Target, Peptidase M15C domain-containing protein from Bacteria: MTLRQKQSLFARLICELIPHIFDQGYEVTLGDAWAKSGHCKNSNHYIRLAIDLNLFKDGKYLTDTESHKPFGEYWESLHPLCAWGGRFSQPDGNHYSLKHNGRA

Starting nanobody (VHH), numbered sequentially along the chain: QVQLQESGGGLVQPGGSLRLSCAASGFTVSNYPMSWVRQAPGEGREWVSSILPYSGSTYYADSVKGRFTIARDNVKNTLYLLMDSLKSDDTAVYYCAKVAPSSGSYGPNFYWGQGTQVTVSS

Predicted complex (target, then binder):
Amino acid sequence: MTLRQKQSLFARLICELIPHIFDQGYEVTLGDAWAKSGHCKNSNHYIRLAIDLNLFKDGKYLTDTESHKPFGEYWESLHPLCAWGGRFSQPDGNHYSLKHNGRA
Amino acid sequence: QVQLQESGGGLVQPGGSLRLSCAASGFTVSNYPMSWVRQAPGEGREWVSSILPYSGSTYYADSVKGRFTIARDNVKNTLYLLMDSLKSDDTAVYYCAKVAPSSGSYGPNFYWGQGTQVTVSS
């Protein structure tokens, strides 16, 4: 699968995740989906294979990895390439991405 | 309670076809990503195919692409795997899977059925 094909797959899978979040009674805003800097070296944000999601419940901003976990697990279930940042050694619970060349 | 029951496996010659079924209860099949996974003797589990709830998009492992088709029937609450052009490498127990709450393991956790044996004899 080429990089462009993975970017298209990522966009389609985000369209599965976001409606699910709203169906579960949460709200989300979109954070960084593409960046030239400001993330870890070799970040999938630099190649448009990652997005940060800001999660809300009842108007309250939820920043902890445990609040994201139901949605991280849902994301992981959508496709074998899906990776959720809550699994990282330094957890990044708002980070949703596709695996590419050993990076997530 | 979530229950998944696979059926439709059997013995088939190379080049043959089978249709596997997965009867689901305790949840609505079209509301969740649903997958087929297979396990050959002495091997780990291999993802075969998935169907997504909102778009209905289907995805396939490279090993089965063009030969297998995943489908669902919302009236019967049933998932299908249509397998054509079967090869000996397709011999495995086939499971359908639904996402389940995590118990702290890495990666998603799934509910599984008992599996159905597919044997392609050559």
């Amino acid at each position: 699968m080429t990089l462009r094909q993975k970017q298209s797959l990522f966009a389609r899978l985000i369209c599965e995740l976001i409606p699910h979040i709203f169906d579960q009674g949460y709200e989300v805003t979109l954070g960084d989906a593409w960046a030239k800097s400001g993330h870890c070296k070799n970040s999938n944000h630099y190649i448009r294979l990652a997005i940060d999601l800001n999660l809300f419940k009842d108007g309250k901003y939820l920043t902890d990895t445990e609040s994201h976990k139901p949605f991280g697990e849902y994301w992981e279930s959508l496709h074998p390439l899906c990776a959720w940042g809550g699994r990282f050694s330094q957890p990044d619970g708002n980070h949703y991405s596709l695996k590419h060349n050993g990076r997530a | 309670q979530v229950q998944l029951q696979e059926s439709g496996g059997g013995l088939v010659q190379p080049g043959g076809s089978l249709r596997l079924s997965c009867a689901a209860s305790g949840f609505t099949v079209s509301n969740y990503p649903m997958s087929w996974v297979r396990q050959a003797p002495g091997e780990g589990r291999e993802w075969v195919s998935s169907i997504l709830p909102y778009s209905g998009s289907t995805y396939y492992a490279d090993s089965v692409k063009g030969r297998f088709t995943i489908a669902r029937d919302n009236v019967k609450n049933t998932l299908y795997l249509l397998m054509d052009s079967l090869k000996s490498d397709d011999t495995a127990v086939y499971y359908c899977a639904k996402v389940a709450p995590s118990s702290g393991s890495y990666g998603p956790n799934f509910y599984w059925g008992q599996g159905t044996q597919v044997t392609v004899s050559s």

All structures and binding changes were predicted computationally rather than measured.

## Round 1: S57T

S57T had essentially no predicted effect on binding relative to the start. In CDR2, both serine and threonine hydrogen-bonded to target R12. The extra methyl group came with added packing against that arginine but no evident benefit, so the start remained the working design.

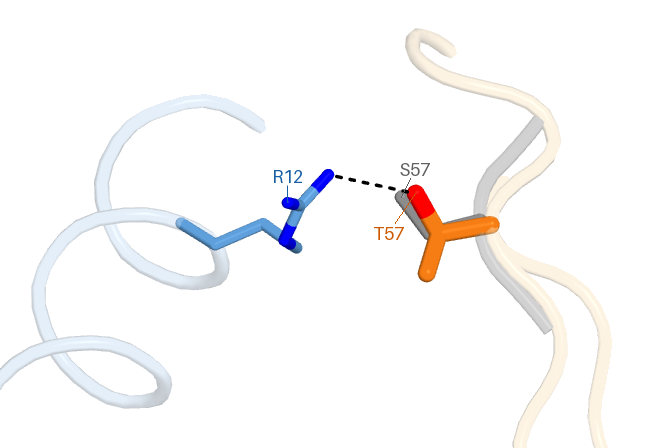
Binder mutation S57T beside target R12, with the old side chain in gray, the new one in orange and the target in blue. In every panel, a dashed line is a polar contact in that particular model; some don't hold up in repeat predictions, and the text doesn't count them.

## Round 2: V99L

After V99L, the binder showed a predicted gain in affinity, and the variant became the working design. Valine in CDR3 had contacted target S77, whereas the longer leucine also reached target Y74. The pose shifted, and binder S102 gave up its hydrogen bonding and packing with target E73 to rest against target P80. Nonpolar contact with the tyrosine may have contributed to the gain.

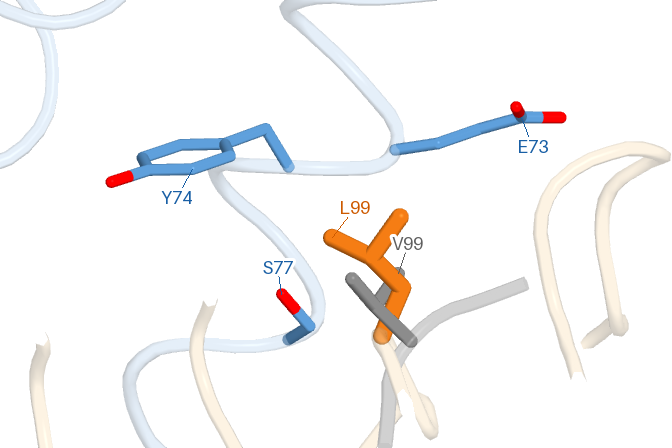
Binder mutation V99L with target E73, Y74 and S77.

## Round 3: P33E

With P33E, the binder was predicted to rank far below the working design. The CDR1 proline had nestled against target Y74, S77 and L78, but the variant could not be placed reliably on the target. Burying a carboxylate against this largely nonpolar patch was probably costly. P33 was retained.

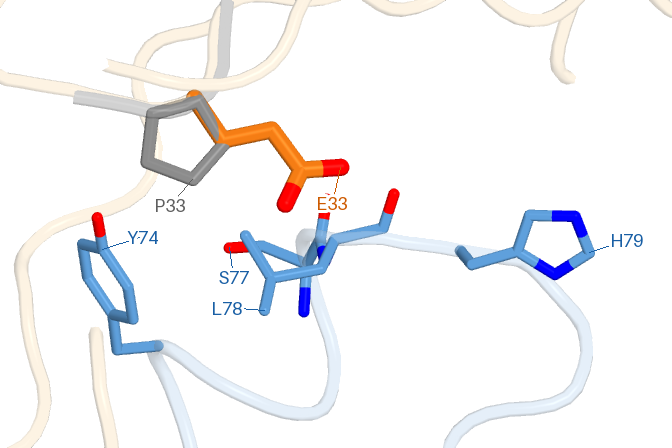
Binder mutation P33E, overlaid on the earlier pose, with target Y74, S77, L78 and H79.

## Round 4: P33S

P33S left modelled binding about the same and was not adopted. Serine lost the proline's contacts with target Y74 and S77, but still lay against target L78 and hydrogen-bonded to its backbone. As the pose shifted, binder P53 settled against target Y74 and L78, while binder W47 and S57 lost target P80 and R12, respectively. The gains and losses appeared to cancel.

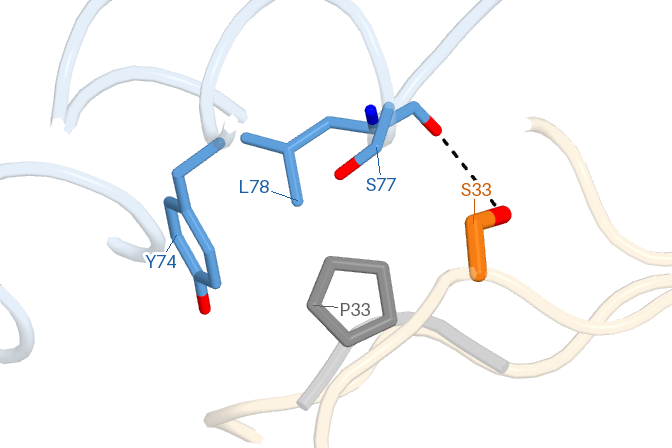
Binder mutation P33S with target Y74, S77 and L78.

## Round 5: S102E

After S102E, predicted affinity fell relative to the working design. The CDR3 serine had rested against target P80, and no dependable binding mode emerged with glutamate. A longer, negatively charged side chain may have been poorly suited to a surface bearing target E73 and E76. Serine was kept.

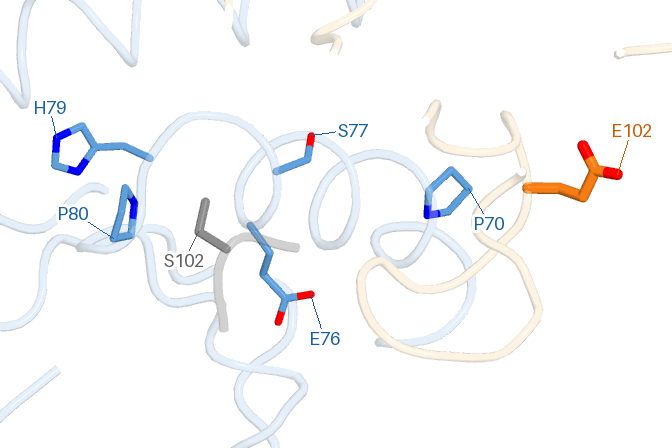
Binder mutation S102E, overlaid on the earlier pose, with target P70, E76, S77, H79 and P80.

## Round 6: P53W

With P53W, the binder ranked far below the working design in predicted binding. The CDR2 proline had only grazed target E16 and Y74, and the variant's placement was uncertain. Tryptophan may have been too bulky, or the loop may have relied on proline for its shape. The mutation was discarded.

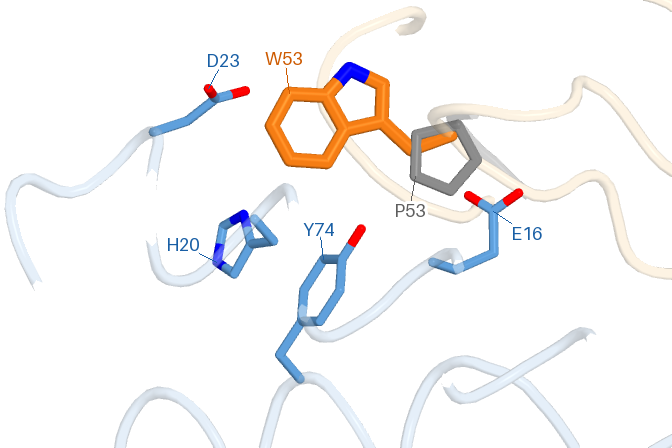
Binder mutation P53W with target E16, H20, D23 and Y74.

## Round 7: P33I

P33I greatly reduced predicted binding and was rejected. No reliable complex was obtained to show what replaced the proline's contacts with target Y74, S77 and L78. Because serine had been tolerated, hydrophobicity alone did not seem to govern this site, and the larger, β-branched isoleucine probably fitted poorly.

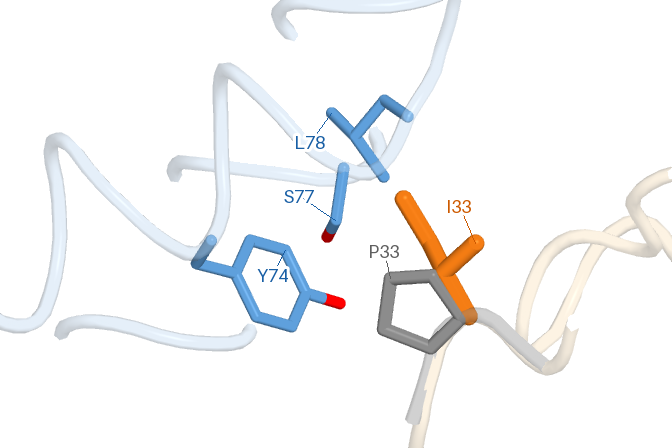
Binder mutation P33I, overlaid on the earlier pose, with target Y74, S77 and L78.

## Round 8: G104S

After G104S, the binder showed a large gain in predicted affinity, and the working design became V99L+G104S. Neither residue at this CDR3 position made persistent contact with the target, so direct interactions did not explain the result. Binder P101 gained contacts with target S77, H79 and P80, while binder P33 lost target S77. Replacing a flexible glycine may have biased the loop toward a favorable conformation.

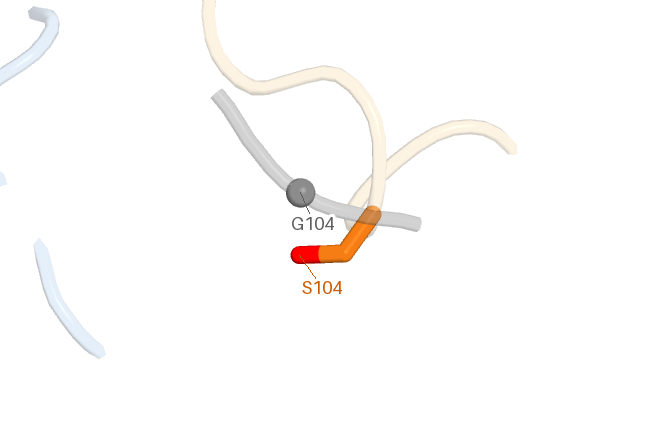
Binder mutation G104S, with no target residue near enough to be drawn.

## Round 9: L99I

With L99I, the binder was predicted to fall far below the working design. Leucine at this stage contacted target S77, and isoleucine kept that contact while adding target E73. However, the pose shifted and binder P101 lost target S77, H79 and P80. New hydrogen bonds from binder S102 to target E73 and from the binder S105 backbone to target R87 did not compensate. Leucine, which was retained, had now outperformed both valine and isoleucine, suggesting that β-branching was unfavorable here.

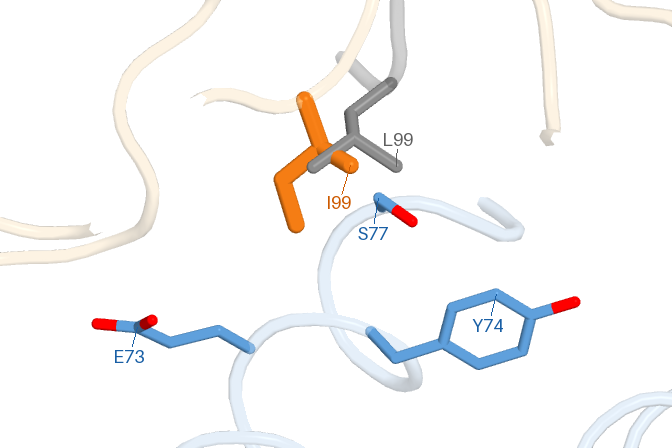
Binder mutation L99I with target E73, Y74 and S77.

## Round 10: P33G

P33G sharply reduced computed binding and was not carried forward. Proline had lain against target Y74 and L78, whereas the glycine variant had no well-defined placement. Small size was evidently insufficient, perhaps because glycine both removed the side-chain contact and loosened CDR1.

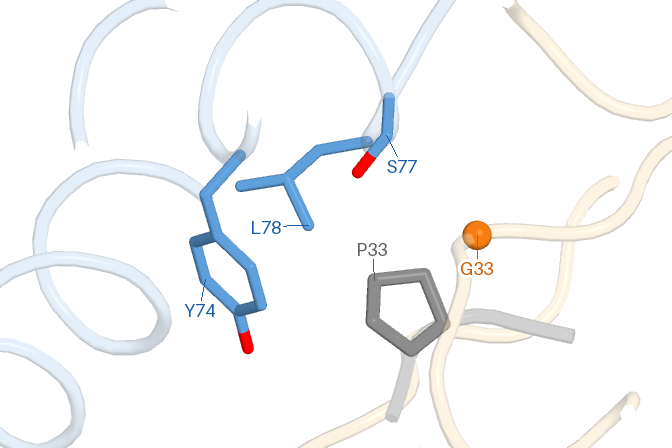
Binder mutation P33G with target Y74, S77 and L78.

## Round 11: Y54E

After Y54E, the binder showed a large predicted loss in affinity. The CDR2 tyrosine had stretched across target E16, P19 and H20, hydrogen-bonding to target D23 and, through its own backbone, to target E16. The variant yielded no trustworthy complex. Glutamate probably sacrificed the broad aromatic contact while placing a negative charge near the acidic residues of this helix. Y54 was kept.

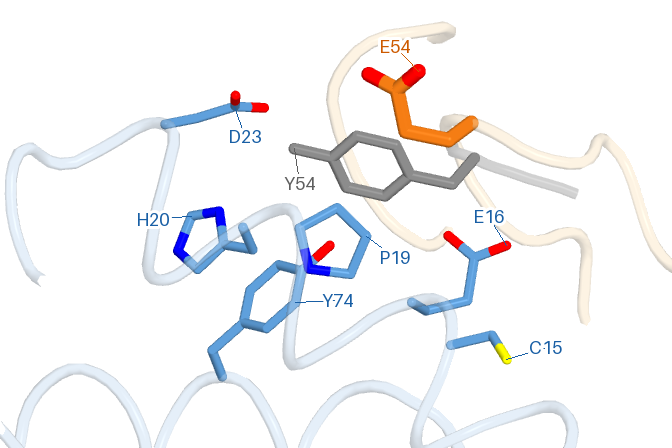
Binder mutation Y54E with target residues including E16, P19, H20 and D23.

## Round 12: G107N

With G107N, the binder ranked below the working design in modelled affinity. Glycine in CDR3 had only brushed target E73. Asparagine made fuller contact with it, but binder P101 lost target H79 and P80. The added side chain may have disturbed a loop conformation that glycine allowed, and the mutation was dropped.

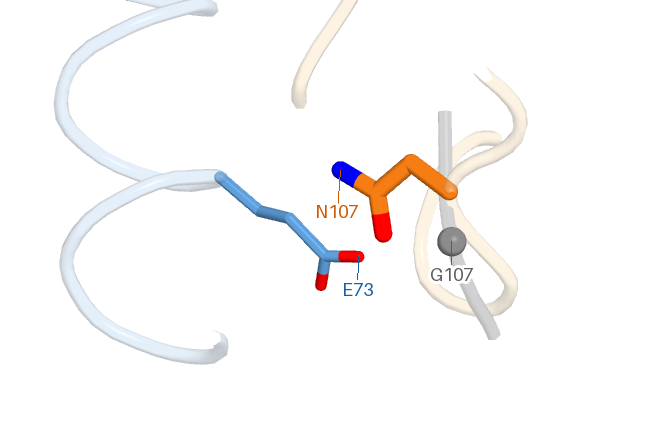
Binder mutation G107N with target E73.

## Round 13: S55T

S55T greatly improved predicted binding, making S55T+V99L+G104S the working design. Threonine preserved the CDR2 serine's backbone and side-chain hydrogen bonds to target E16 and added packing against it. In the shifted pose, binder Y54 pressed against target D23, binder S102 hydrogen-bonded to target E73, and binder P108 met target E76. Binder P101 lost target S77, H79 and P80, so those contacts appeared dispensable. The added methyl group plausibly tightened the fit around an existing polar anchor.

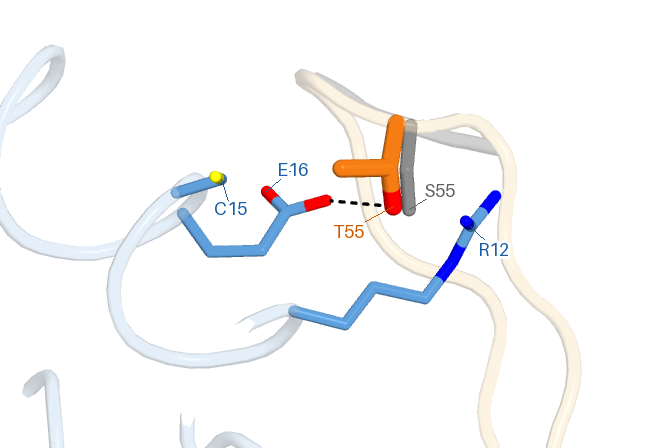
Binder mutation S55T with target R12, C15 and E16.

## Round 14: S57N

After S57N, predicted affinity was on a par with the working design, which stayed unchanged. Asparagine lost the serine's hydrogen bond to target R12 and made only glancing contact, while the binder S105 backbone gained a hydrogen bond to target R87. Either these changes offset each other or the bond to target R12 contributed little.

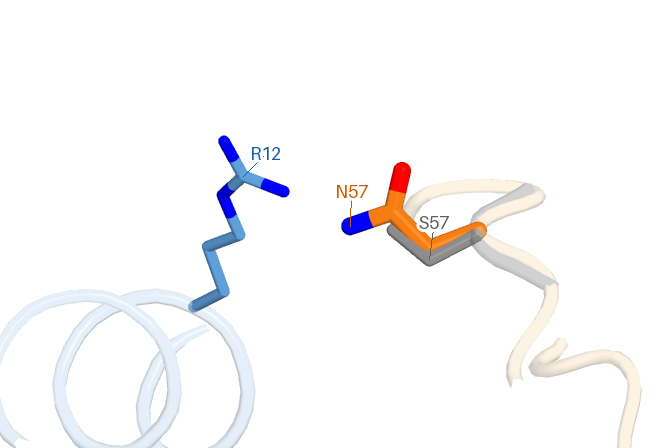
Binder mutation S57N with target R12.

## Round 15: L52Y

With L52Y, the binder was predicted to rank far below the working design. The CDR2 leucine had contacted target E16 and L78. Tyrosine lay against target L13 and E16 and hydrogen-bonded to the target L78 backbone, but the pose moved. Binder N31 and Y32 engaged target Y74, whereas binder P33, W47 and S57 lost target Y74, P80 and R12, respectively. The larger ring seemed to displace the binder from a better arrangement, and leucine was retained.

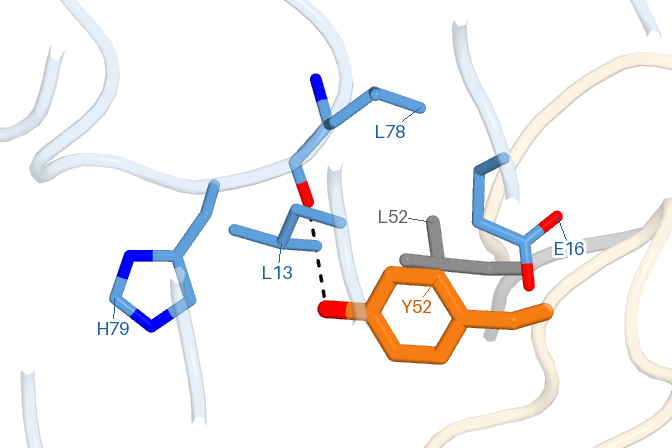
Binder mutation L52Y with target L13, E16, L78 and H79.

## Round 16: S57W

S57W reduced modelled binding and was set aside. Tryptophan exchanged the hydrogen bond to target R12 for packing against target L9 and R12. The pose shifted, separating binder L52 from target L78. Binder Y59 lost target L9 and L13 and instead hydrogen-bonded to the backbones of target L78 and H79. Since threonine and asparagine had been tolerated, bulk was the likely problem.

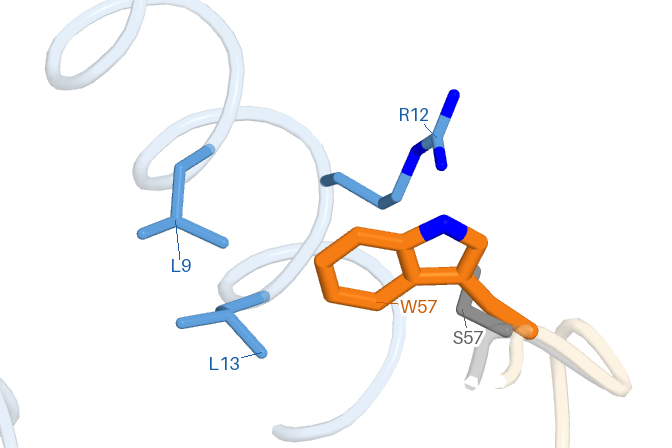
Binder mutation S57W with target L9, R12 and L13.

## Round 17: Y54E

After Y54E, this time in the background containing T55, predicted affinity again fell steeply. Tyrosine had spanned target E16, P19, H20 and D23, with hydrogen bonds to the acidic residues, and the variant again could not be positioned with confidence. The neighboring threonine apparently could not offset the lost ring and probable charge repulsion. Tyrosine remained.

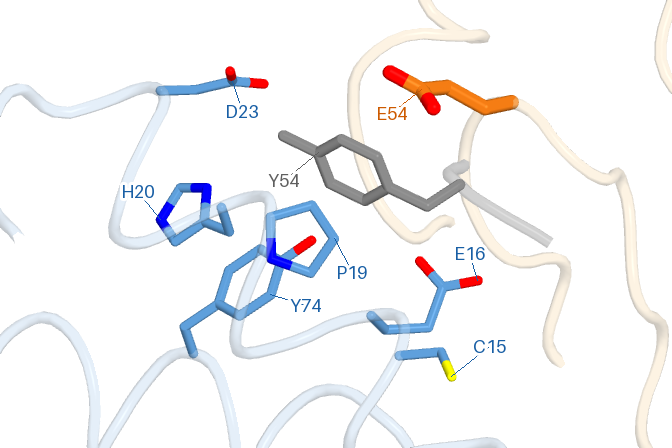
Binder mutation Y54E, overlaid on the earlier pose, with target residues including E16, P19, H20 and D23.

## Round 18: P53R

With P53R, the binder ranked below the working design in predicted affinity. Whereas proline had scarcely reached target E16 and Y74, arginine formed a backbone hydrogen bond to target E16 and a salt bridge with target D23. Binder Y59 lost target L13. As with tryptophan, added bulk or loss of the proline's backbone constraint may have been costly, here outweighing a complementary charge. P53 was kept.

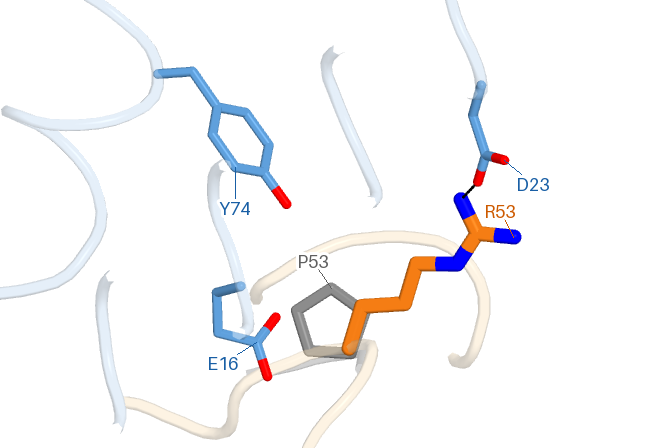
Binder mutation P53R with target E16, D23 and Y74.

## Final design and predicted preferences

The best design overall was S55T+V99L+G104S, which had a confidently modelled interface and was predicted to bind far better than the start.

Final sequence: QVQLQESGGGLVQPGGSLRLSCAASGFTVSNYPMSWVRQAPGEGREWVSSILPYTGSTYYADSVKGRFTIARDNVKNTLYLLMDSLKSDDTAVYYCAKLAPSSSSYGPNFYWGQGTQVTVSS

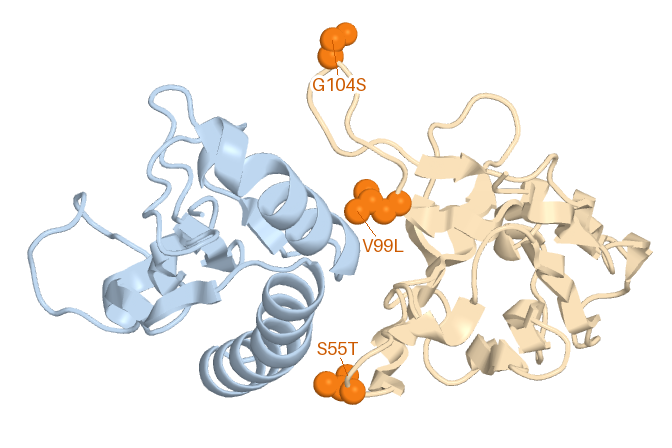
The final complex, with the target in pale blue, the binder in pale orange and side chains differing from the start as orange spheres.

The predictions favored a binder whose CDR2 gripped the target helix around E16. Binder Y54 supplied an aromatic surface and a hydrogen bond to target D23, while binder T55 combined hydrogen bonding with packing at target E16. Binder L52 bridged target E16 and L78, and binder Y59 covered target L9, L13 and H79. Binder position 57 accepted small polar residues beside target R12.

On the adjoining target surface from E73 to P80, the predictions favored proline or serine at binder position 33 and leucine at 99. Binder W47, S102, P108 and F110 completed this patch by contacting target P80, E73, E76 and S77, respectively, although of these only S102 was varied. Binder P53, S104 and G107 were preferred despite little direct contact, possibly because they shaped the loops.

The binder changes disfavored by the predictions were glutamate at 33, 54 or 102, bulky replacements at 52, 53 or 57, β-branched residues at 33 or 99, glycine at 33 or 104, and asparagine at 107. Modest changes in side-chain size gave the predicted gains, whereas new contacts alone did not ensure one.